# Fitting a minibinder to a plant BMT5-like domain

A site that mixes exposed aromatic rings and other nonpolar groups with positively charged side chains poses a double problem. A binder has to cover the greasy surface while leaving nearby charges either paired or in water. The target here is a 25S rRNA (uridine-N(3))-methyltransferase BMT5-like domain-containing protein from Mesangiospermae, and the binder is a helical protein of 85 residues. All structures and binding outcomes are computed, not measured.

Target sequence: MGNQEEYQETETESNSSDDEEDEEPEKWKKHYSSKHRMLLVGEGDFSFSVSLARAFGSACNLVSTTVDTQDNIAKKYSNGVRNVRELEEKGGLVFYGVDAEEMSEHFFLRTQRFDRIVYNFPHVGFLFPEASYCQIQLNKRLIKGYLSNAKVLLKQDKGEIHVTHKEGDPYDKWDLVKKAEKIGLGLHEIVPFSRRDYPGYENKRAHGSQSDAPFPLGVSSTYKFKPNHSSKFK

Starting binder sequence: MSDEKRAEELEILRLDIKEKFEDGELSEEVADKLLEVVNELIKAYRNGEATKERVEELLDKLRAINGKNKEVRLKAVEEAEEILR

A model of the two together, with the target as the first chain:
Amino acid sequence: MGNQEEYQETETESNSSDDEEDEEPEKWKKHYSSKHRMLLVGEGDFSFSVSLARAFGSACNLVSTTVDTQDNIAKKYSNGVRNVRELEEKGGLVFYGVDAEEMSEHFFLRTQRFDRIVYNFPHVGFLFPEASYCQIQLNKRLIKGYLSNAKVLLKQDKGEIHVTHKEGDPYDKWDLVKKAEKIGLGLHEIVPFSRRDYPGYENKRAHGSQSDAPFPLGVSSTYKFKPNHSSKFK
Amino acid sequence: MSDEKRAEELEILRLDIKEKFEDGELSEEVADKLLEVVNELIKAYRNGEATKERVEELLDKLRAINGKNKEVRLKAVEEAEEILR
Repeated sequence: MGNQEEYQETETESNSSDDEEDEEPEKWKKHYSSKHRMLLVGEGDFSFSVSLARAFGSACNLVSTTVDTQDNIAKKYSNGVRNVRELEEKGGLVFYGVDAEEMSEHFFLRTQRFDRIVYNFPHVGFLFPEASYCQIQLNKRLIKGYLSNAKVLLKQDKGEIHVTHKEGDPYDKWDLVKKAEKIGLGLHEIVPFSRRDYPGYENKRAHGSQSDAPFPLGVSSTYKFKPNHSSKFK
Repeated sequence: MSDEKRAEELEILRLDIKEKFEDGELSEEVADKLLEVVNELIKAYRNGEATKERVEELLDKLRAINGKNKEVRLKAVEEAEEILR
């Protein structure tokens, strides 16, 4: 048929018998592709990053950050050092002492643009009662700072900023969607979150004397944001 | 609650007021009036000058602030009252 022959100019197209040069197949874990350049913000013991690296068979596109120092990761988490080593062995990058509210100025991150920027369960730590005005305001400032900085680091065309967040009182009072809108980010999608989608992920408290202990997730969702584009009617 | 804890909570309120102004939820005139009183409260607690009489005087100033953005303004006053309770 037309393969054989007749207009061969393309075929050959690739008659590519070079199978070993075929690109690695894209692998997906829920919302994330092995081909996504990803920034993972606010990691605790890095188990979320490791879960993705294992699913992809590589961490070469993962940049994982924590606000903690390297020393604090070793002290706070039984598996933190091991998880970082696994990420680095799989080609990932780990940065310590990265404040989500300032990360767009970080010397390495500012040179990068990401397809996905992800912050699971952002939280300032247990400074006041969870439902109190002051605790809610501190957490809202963290969200605003994260979203503002993430917007700067995001690839323009198909990039997404994700926040995984609890639902219900008092977490609804964080006004996540409203804050994103004021920053110029539109809500694209909300998807229920399940830890079972990320084998090995352990949701750590990350703060205080029980930093390595889990915390209850309750009903949680991943909120996906995209930059708003200019419009003459907006 | 200690004076320093009250000052810390008032600083959080101060930042919230500034953010609401930057976001257009408070006019400059109203935000400036609120911030002036909140700053005096913070100073009073940090300098050991927060007597019952001084704090009530400053709360009365806060309650008397009028202007645009009534809902947001009154909510800020309510939160100050909760902090100082």

On the target, F128 lies in a loop, while Y133, C134, Q137, L138 and the basic residues R141, K144, K179 and K182 lie in helices. Every mutation is in the binder. Each candidate is built from the best design so far, the incumbent, and compared with it.

## 1. E9Y

Is predicted binding up, down or flat after E9Y?

Down. E9, in the binder's first helix, rests against target F128 and C134. With tyrosine there, no reliable bound arrangement emerges. A ring might seem a natural partner for F128, but there may be too little room for one. The starting design remains the incumbent.

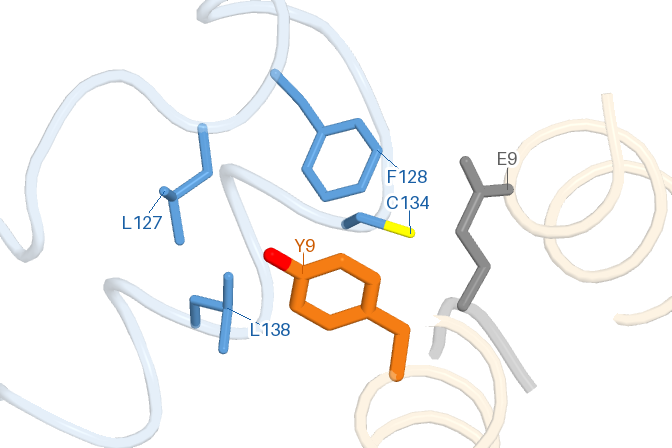
E9Y, with the old side chain in gray, the new one in orange, and target L127, F128, C134 and L138 in blue. Dashes in these pictures mark polar contacts in a single prediction; only those that persist from model to model count as bonds in the text.

## 2. L13Y and E25W

How do L13Y and E25W together look for binding?

Poor; predicted binding deteriorates. Binder L13, in helix 1, lies against target Y133, and binder E25, in a loop, forms a salt bridge with target K182. The candidate cannot be placed with confidence. Crowding at position 13, the lost charge pair, or both could be responsible, and neither mutation is kept.

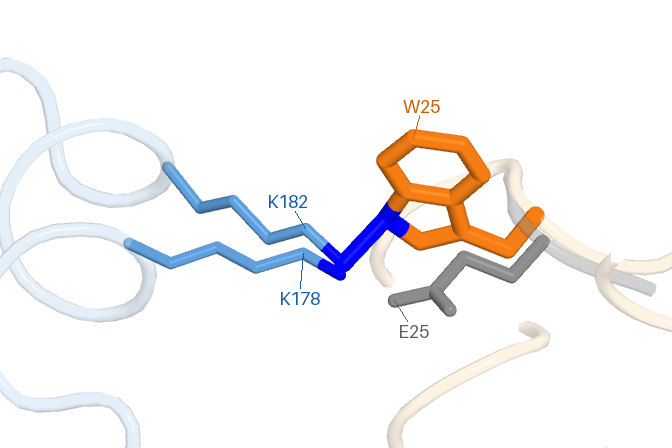
E25W beside target K178 and K182.

## 3. L15E and E79H

In which direction do L15E and E79H shift affinity for the target?

Upward; affinity is predicted to rise. Binder position 15, in helix 1, still contacts target R141, and position 79, in helix 4, still contacts target Y133. Glutamate may complement the arginine's charge, although no salt bridge is seen, and histidine may suit the tyrosine ring. Neither can be credited alone. Both enter the new incumbent.

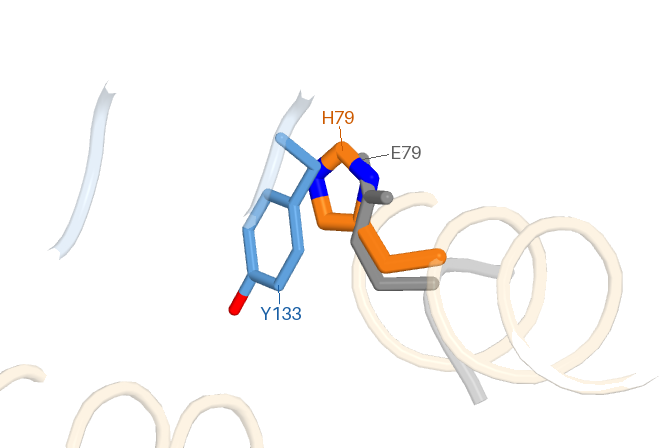
E79H beside target Y133.

## 4. I12D

Relative to the incumbent, would I12D be expected to raise or lower binding?

Lower it, most likely by a wide margin. Binder I12, in helix 1, nestles among target F128, C134, Q137 and L138, and its backbone hydrogen-bonds to target R141. The aspartate candidate has no dependable fit, plausibly because burying a charge in largely nonpolar surroundings is costly. I12 stays.

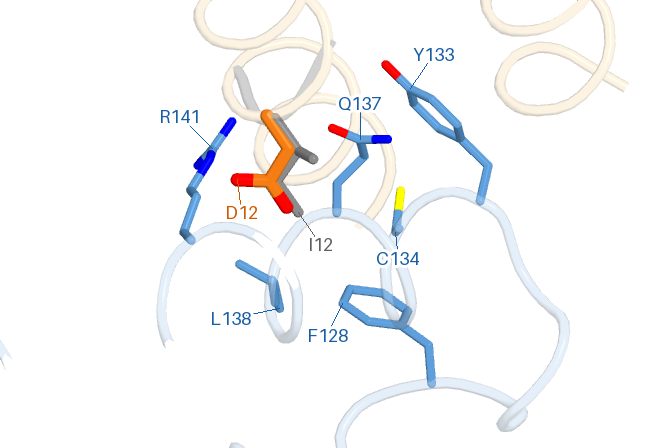
I12D laid onto the earlier design's pose, among target F128, C134, Q137, L138 and R141.

## 5. L13E and I83L

Are L13E and I83L harmful or helpful to the complex?

Very harmful, according to the prediction. In the incumbent, L13 meets target Y133, and I83, in helix 4, meets target C134. The candidate's placement is uncertain. Putting a charge against the tyrosine ring seems more disruptive than exchanging isoleucine for its isomer, but this pair cannot separate the two effects. Both are dropped.

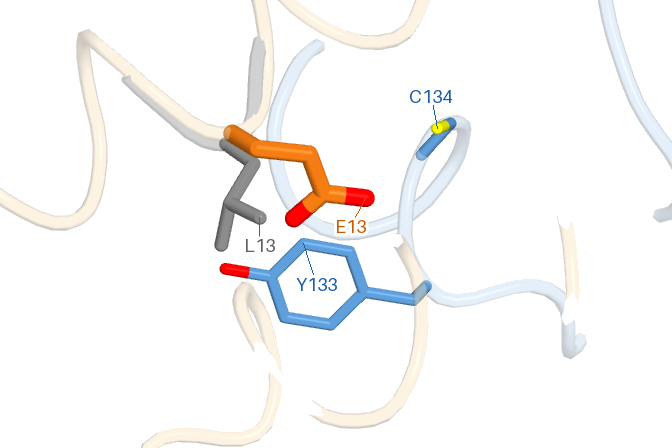
L13E near target Y133 and C134.

## 6. E15N and I83L

Does the candidate with E15N and I83L enhance binding?

No, predicted binding is essentially unaltered. Binder N15 only grazes target R141, against which E15 rests. Binder L83 brushes target Y133 and C134, replacing the firmer contact of I83 with C134. Unless the effects cancel, both mutations are tolerated, which points to L13E as the likelier problem in the previous candidate. The incumbent keeps E15 and I83.

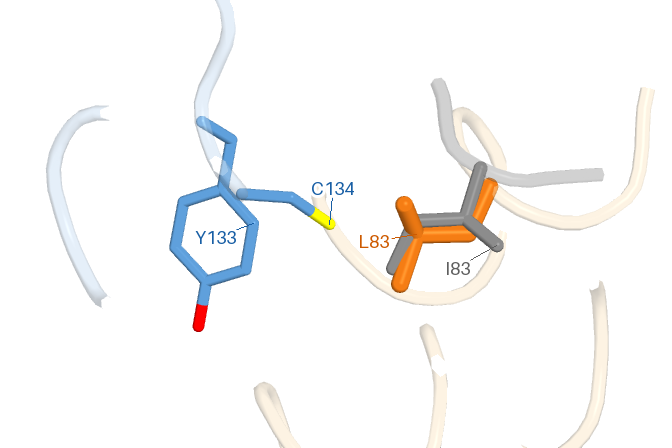
I83L near target Y133 and C134.

## 7. I12Y

Does I12Y leave predicted binding up, down or flat?

Far down. The binder's isoleucine fits against target F128, C134, Q137 and L138, whereas tyrosine yields no convincing complex. Its long, rigid ring and polar tip probably cannot be accommodated in the same space. The incumbent is unchanged.

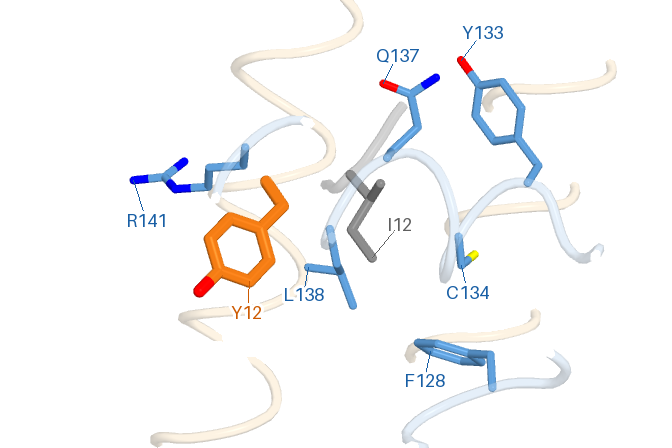
I12Y among target F128, Y133, C134, Q137, L138 and R141.

## 8. D16S

How does D16S look for binding?

Very poor; modelled binding deteriorates sharply. Binder D16, in helix 1, hydrogen-bonds to target Y133 and lies against both it and Q137. With serine, the binding mode becomes uncertain. Serine can also form hydrogen bonds, but it is shorter and uncharged, and may not reach the tyrosine. D16 is retained.

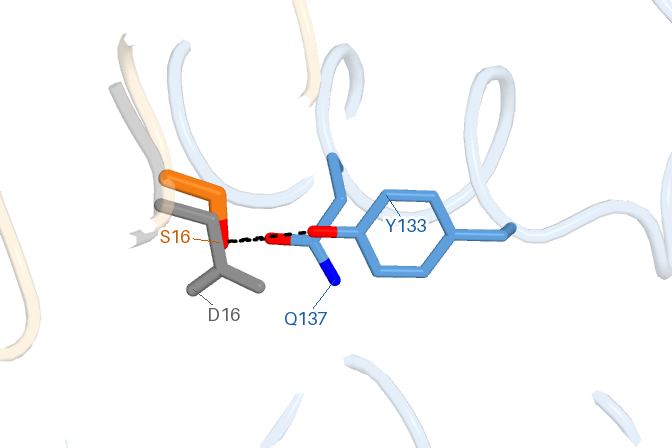
D16S beside target Y133 and Q137.

## 9. I12L and E19R

Which way do I12L and E19R move affinity?

Downward; the predicted drop is large, and no trustworthy complex is found. Binder E19, in helix 1, forms salt bridges with target K144 and K179, so arginine would be expected to turn attraction into repulsion. Leucine also changes the shape that binder position 12 presents to target F128, C134, Q137 and L138. Either could matter, and neither is carried forward.

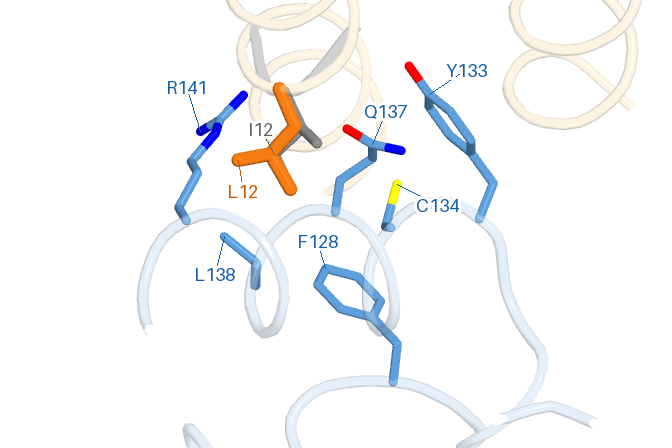
I12L laid onto the earlier design's pose, among target F128, C134, Q137, L138 and R141.

## 10. D16N and E82L

Would D16N and E82L be expected to raise or lower binding relative to the incumbent?

Lower it greatly, most likely. Binder D16 hydrogen-bonds to target Y133, which binder E82, in helix 4, only skims. The candidate has no well-defined position on the target. Asparagine is close to aspartate in size, so the charge at position 16 may matter, but E82L could share the blame. Both are discarded.

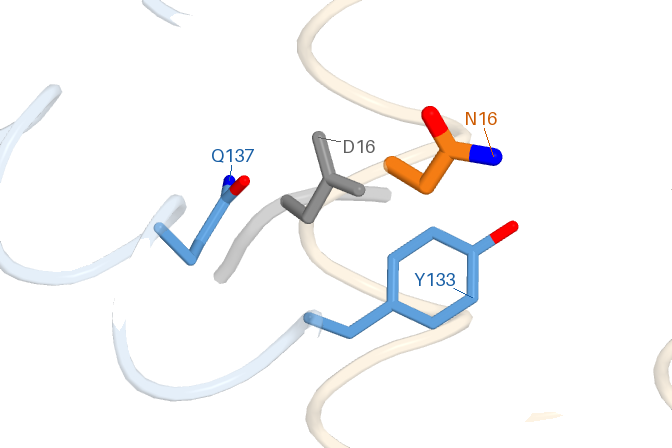
D16N beside target Y133 and Q137.

## 11. E8F

Is E8F harmful or helpful to the complex with the target?

Helpful, with a large predicted gain. E8, in the binder's first helix, makes no lasting contact with the target, whereas F8 settles against target F128. The new ring probably shields more of that aromatic surface from water, extending the nonpolar patch one helical turn from binder I12. This candidate becomes the incumbent.

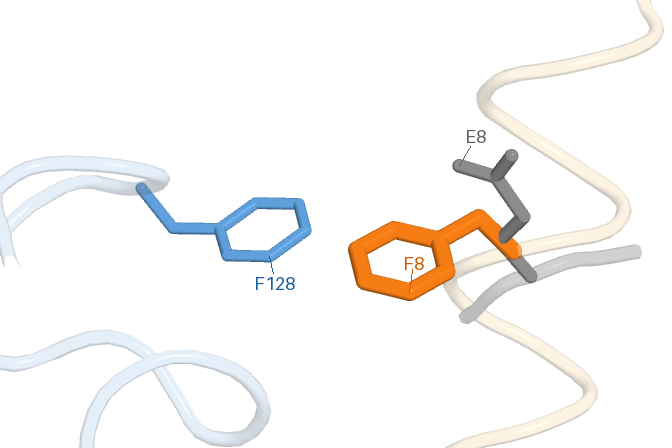
E8F beside target F128.

## 12. I12W

Does the I12W candidate enhance binding to the target?

No, it greatly reduces predicted binding. With F8 in place, binder I12 still sits among target F128, C134, Q137 and L138, and tryptophan gives no credible fit. As with tyrosine, bulk is the likely obstacle: a hydrophobic side chain must also match the available space. I12 stays.

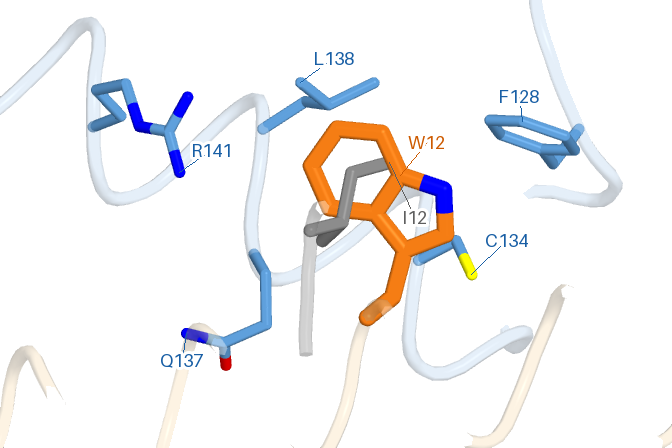
I12W among target F128, C134, Q137, L138 and R141.

## 13. D16M

After D16M, is computed binding up, down or flat?

Down, steeply. In this incumbent, D16 hydrogen-bonds to target Y133 and Q137. Methionine has ample reach but is a poor hydrogen-bond partner, and the candidate cannot be positioned reliably. Together with the serine and asparagine candidates, this suggests a need for the carboxylate. The mutation is rejected.

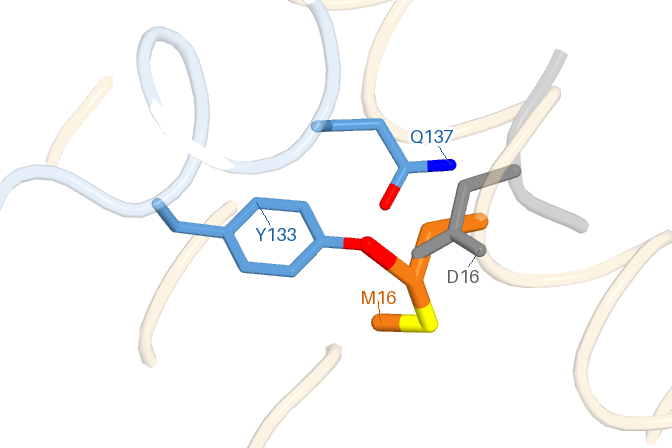
D16M beside target Y133 and Q137.

## 14. E9G

How does E9G look for binding?

Promising: predicted binding improves greatly. Binder E9 presses on target F128 and C134, while G9 hardly meets them, but contacts appear elsewhere. Binder K5 hydrogen-bonds to the backbone of target L127, binder F8 reaches target L138, and binder E82 hydrogen-bonds to the backbone of target Y133.

Glycine usually destabilizes a helix, yet removing this side chain may let the binder seat more closely. That reading also fits the setback with the bulkier tyrosine. E9G joins the incumbent.

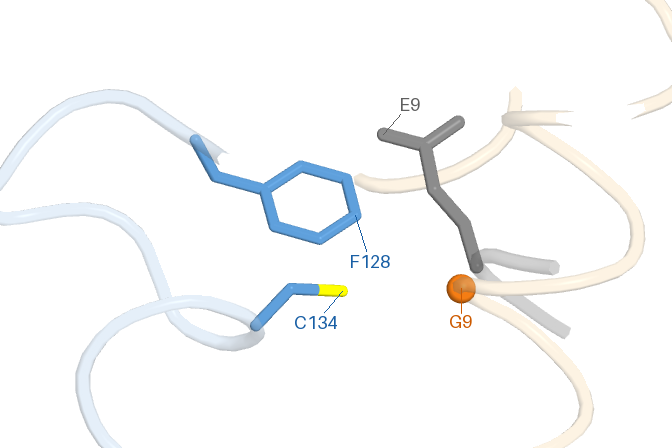
E9G beside target F128 and C134.

## 15. L13S

In which direction does L13S shift affinity?

Downward; affinity is predicted to fall a long way. Binder L13 leans on target Y133, and with serine the bound arrangement is unresolved. A small polar group probably leaves the ring uncovered. Candidates with tyrosine or glutamate here also fare worse, but this one isolates the position. L13 is kept.

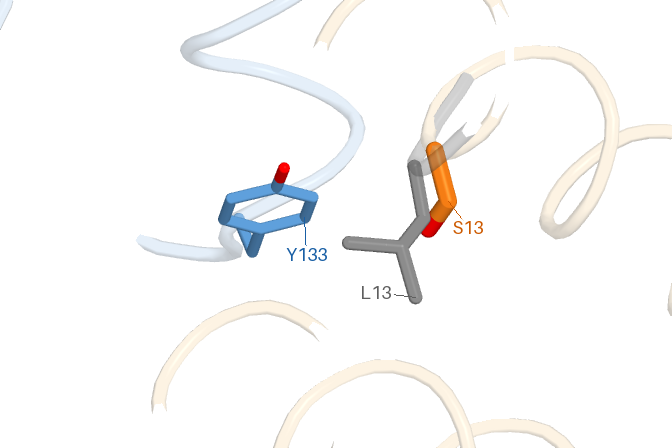
L13S beside target Y133.

## 16. F8Y

Compared with the incumbent, would F8Y be expected to raise or lower binding?

Neither; predicted binding stays about the same. Binder Y8 contacts target F128 and L138 just as F8 does. The shared ring appears to do the work, with the hydroxyl making little difference. The incumbent retains F8.

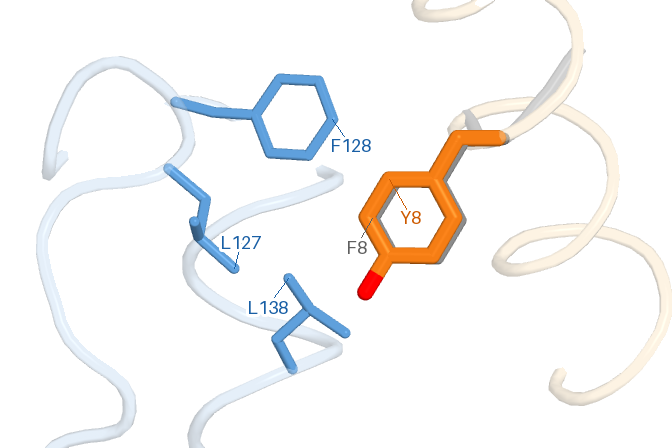
F8Y near target L127, F128 and L138.

## 17. A50G

Is A50G harmful or helpful to the complex?

Neither; it is predicted to be roughly neutral. Position 50 lies in a binder loop, and neither alanine nor glycine makes persistent contact with the target. Losing a methyl group there presumably leaves the interface undisturbed. A50 remains.

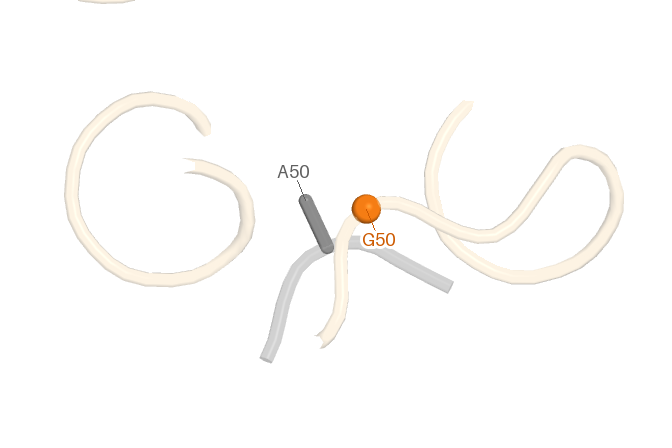
A50G, with no target residue close enough to be drawn.

## What this target wants from a binder

The best design overall is candidate 14, which carries E8F, E9G, L15E and E79H. Its predicted binding is far better than that of the start, and its interface is modelled with confidence.

Final binder sequence: MSDEKRAFGLEILREDIKEKFEDGELSEEVADKLLEVVNELIKAYRNGEATKERVEELLDKLRAINGKNKEVRLKAVEHAEEILR

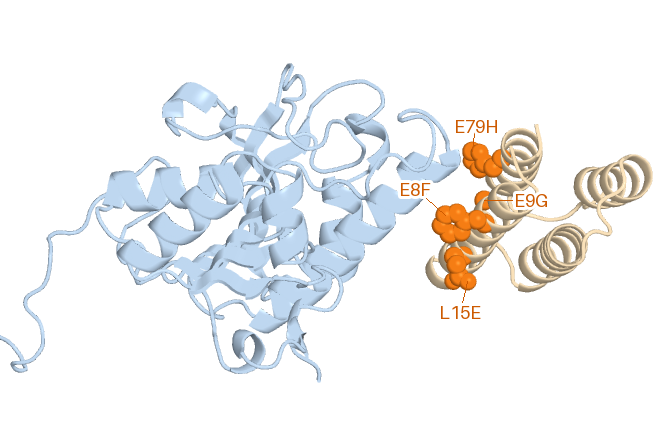
The whole final complex, with the target in pale blue, the binder in pale orange, and side chains that differ from the start as orange spheres.

The predictions favor a closely fitted nonpolar face on the binder's first helix. It has isoleucine at position 12 against target F128, C134, Q137 and L138, leucine at 13 against target Y133, and phenylalanine or tyrosine at 8 against target F128 and L138. Glycine is preferred at 9, apparently because it makes room.

Polar contacts surround this face. The predictions strongly favor aspartate at binder position 16, hydrogen-bonded to target Y133. In the final model, binder E19 pairs with target K144 and K179, binder D23 and E25 pair with target K182, and binder K5 and E82 hydrogen-bond to the target backbone, though none of these five is tested alone. On the binder's fourth helix, H79 and I83 help cover target Y133, with I83 also meeting target C134. Binder H79 and E15 are favored as a pair, their separate contributions unresolved.

The predictions argue against aspartate or large rings at binder position 12, serine at 13, loss of the carboxylate at 16, and tyrosine at 9. More tentatively, because the evidence comes from paired mutations, they also disfavor glutamate or tyrosine at 13 and replacing the acidic residues that face the target's lysines.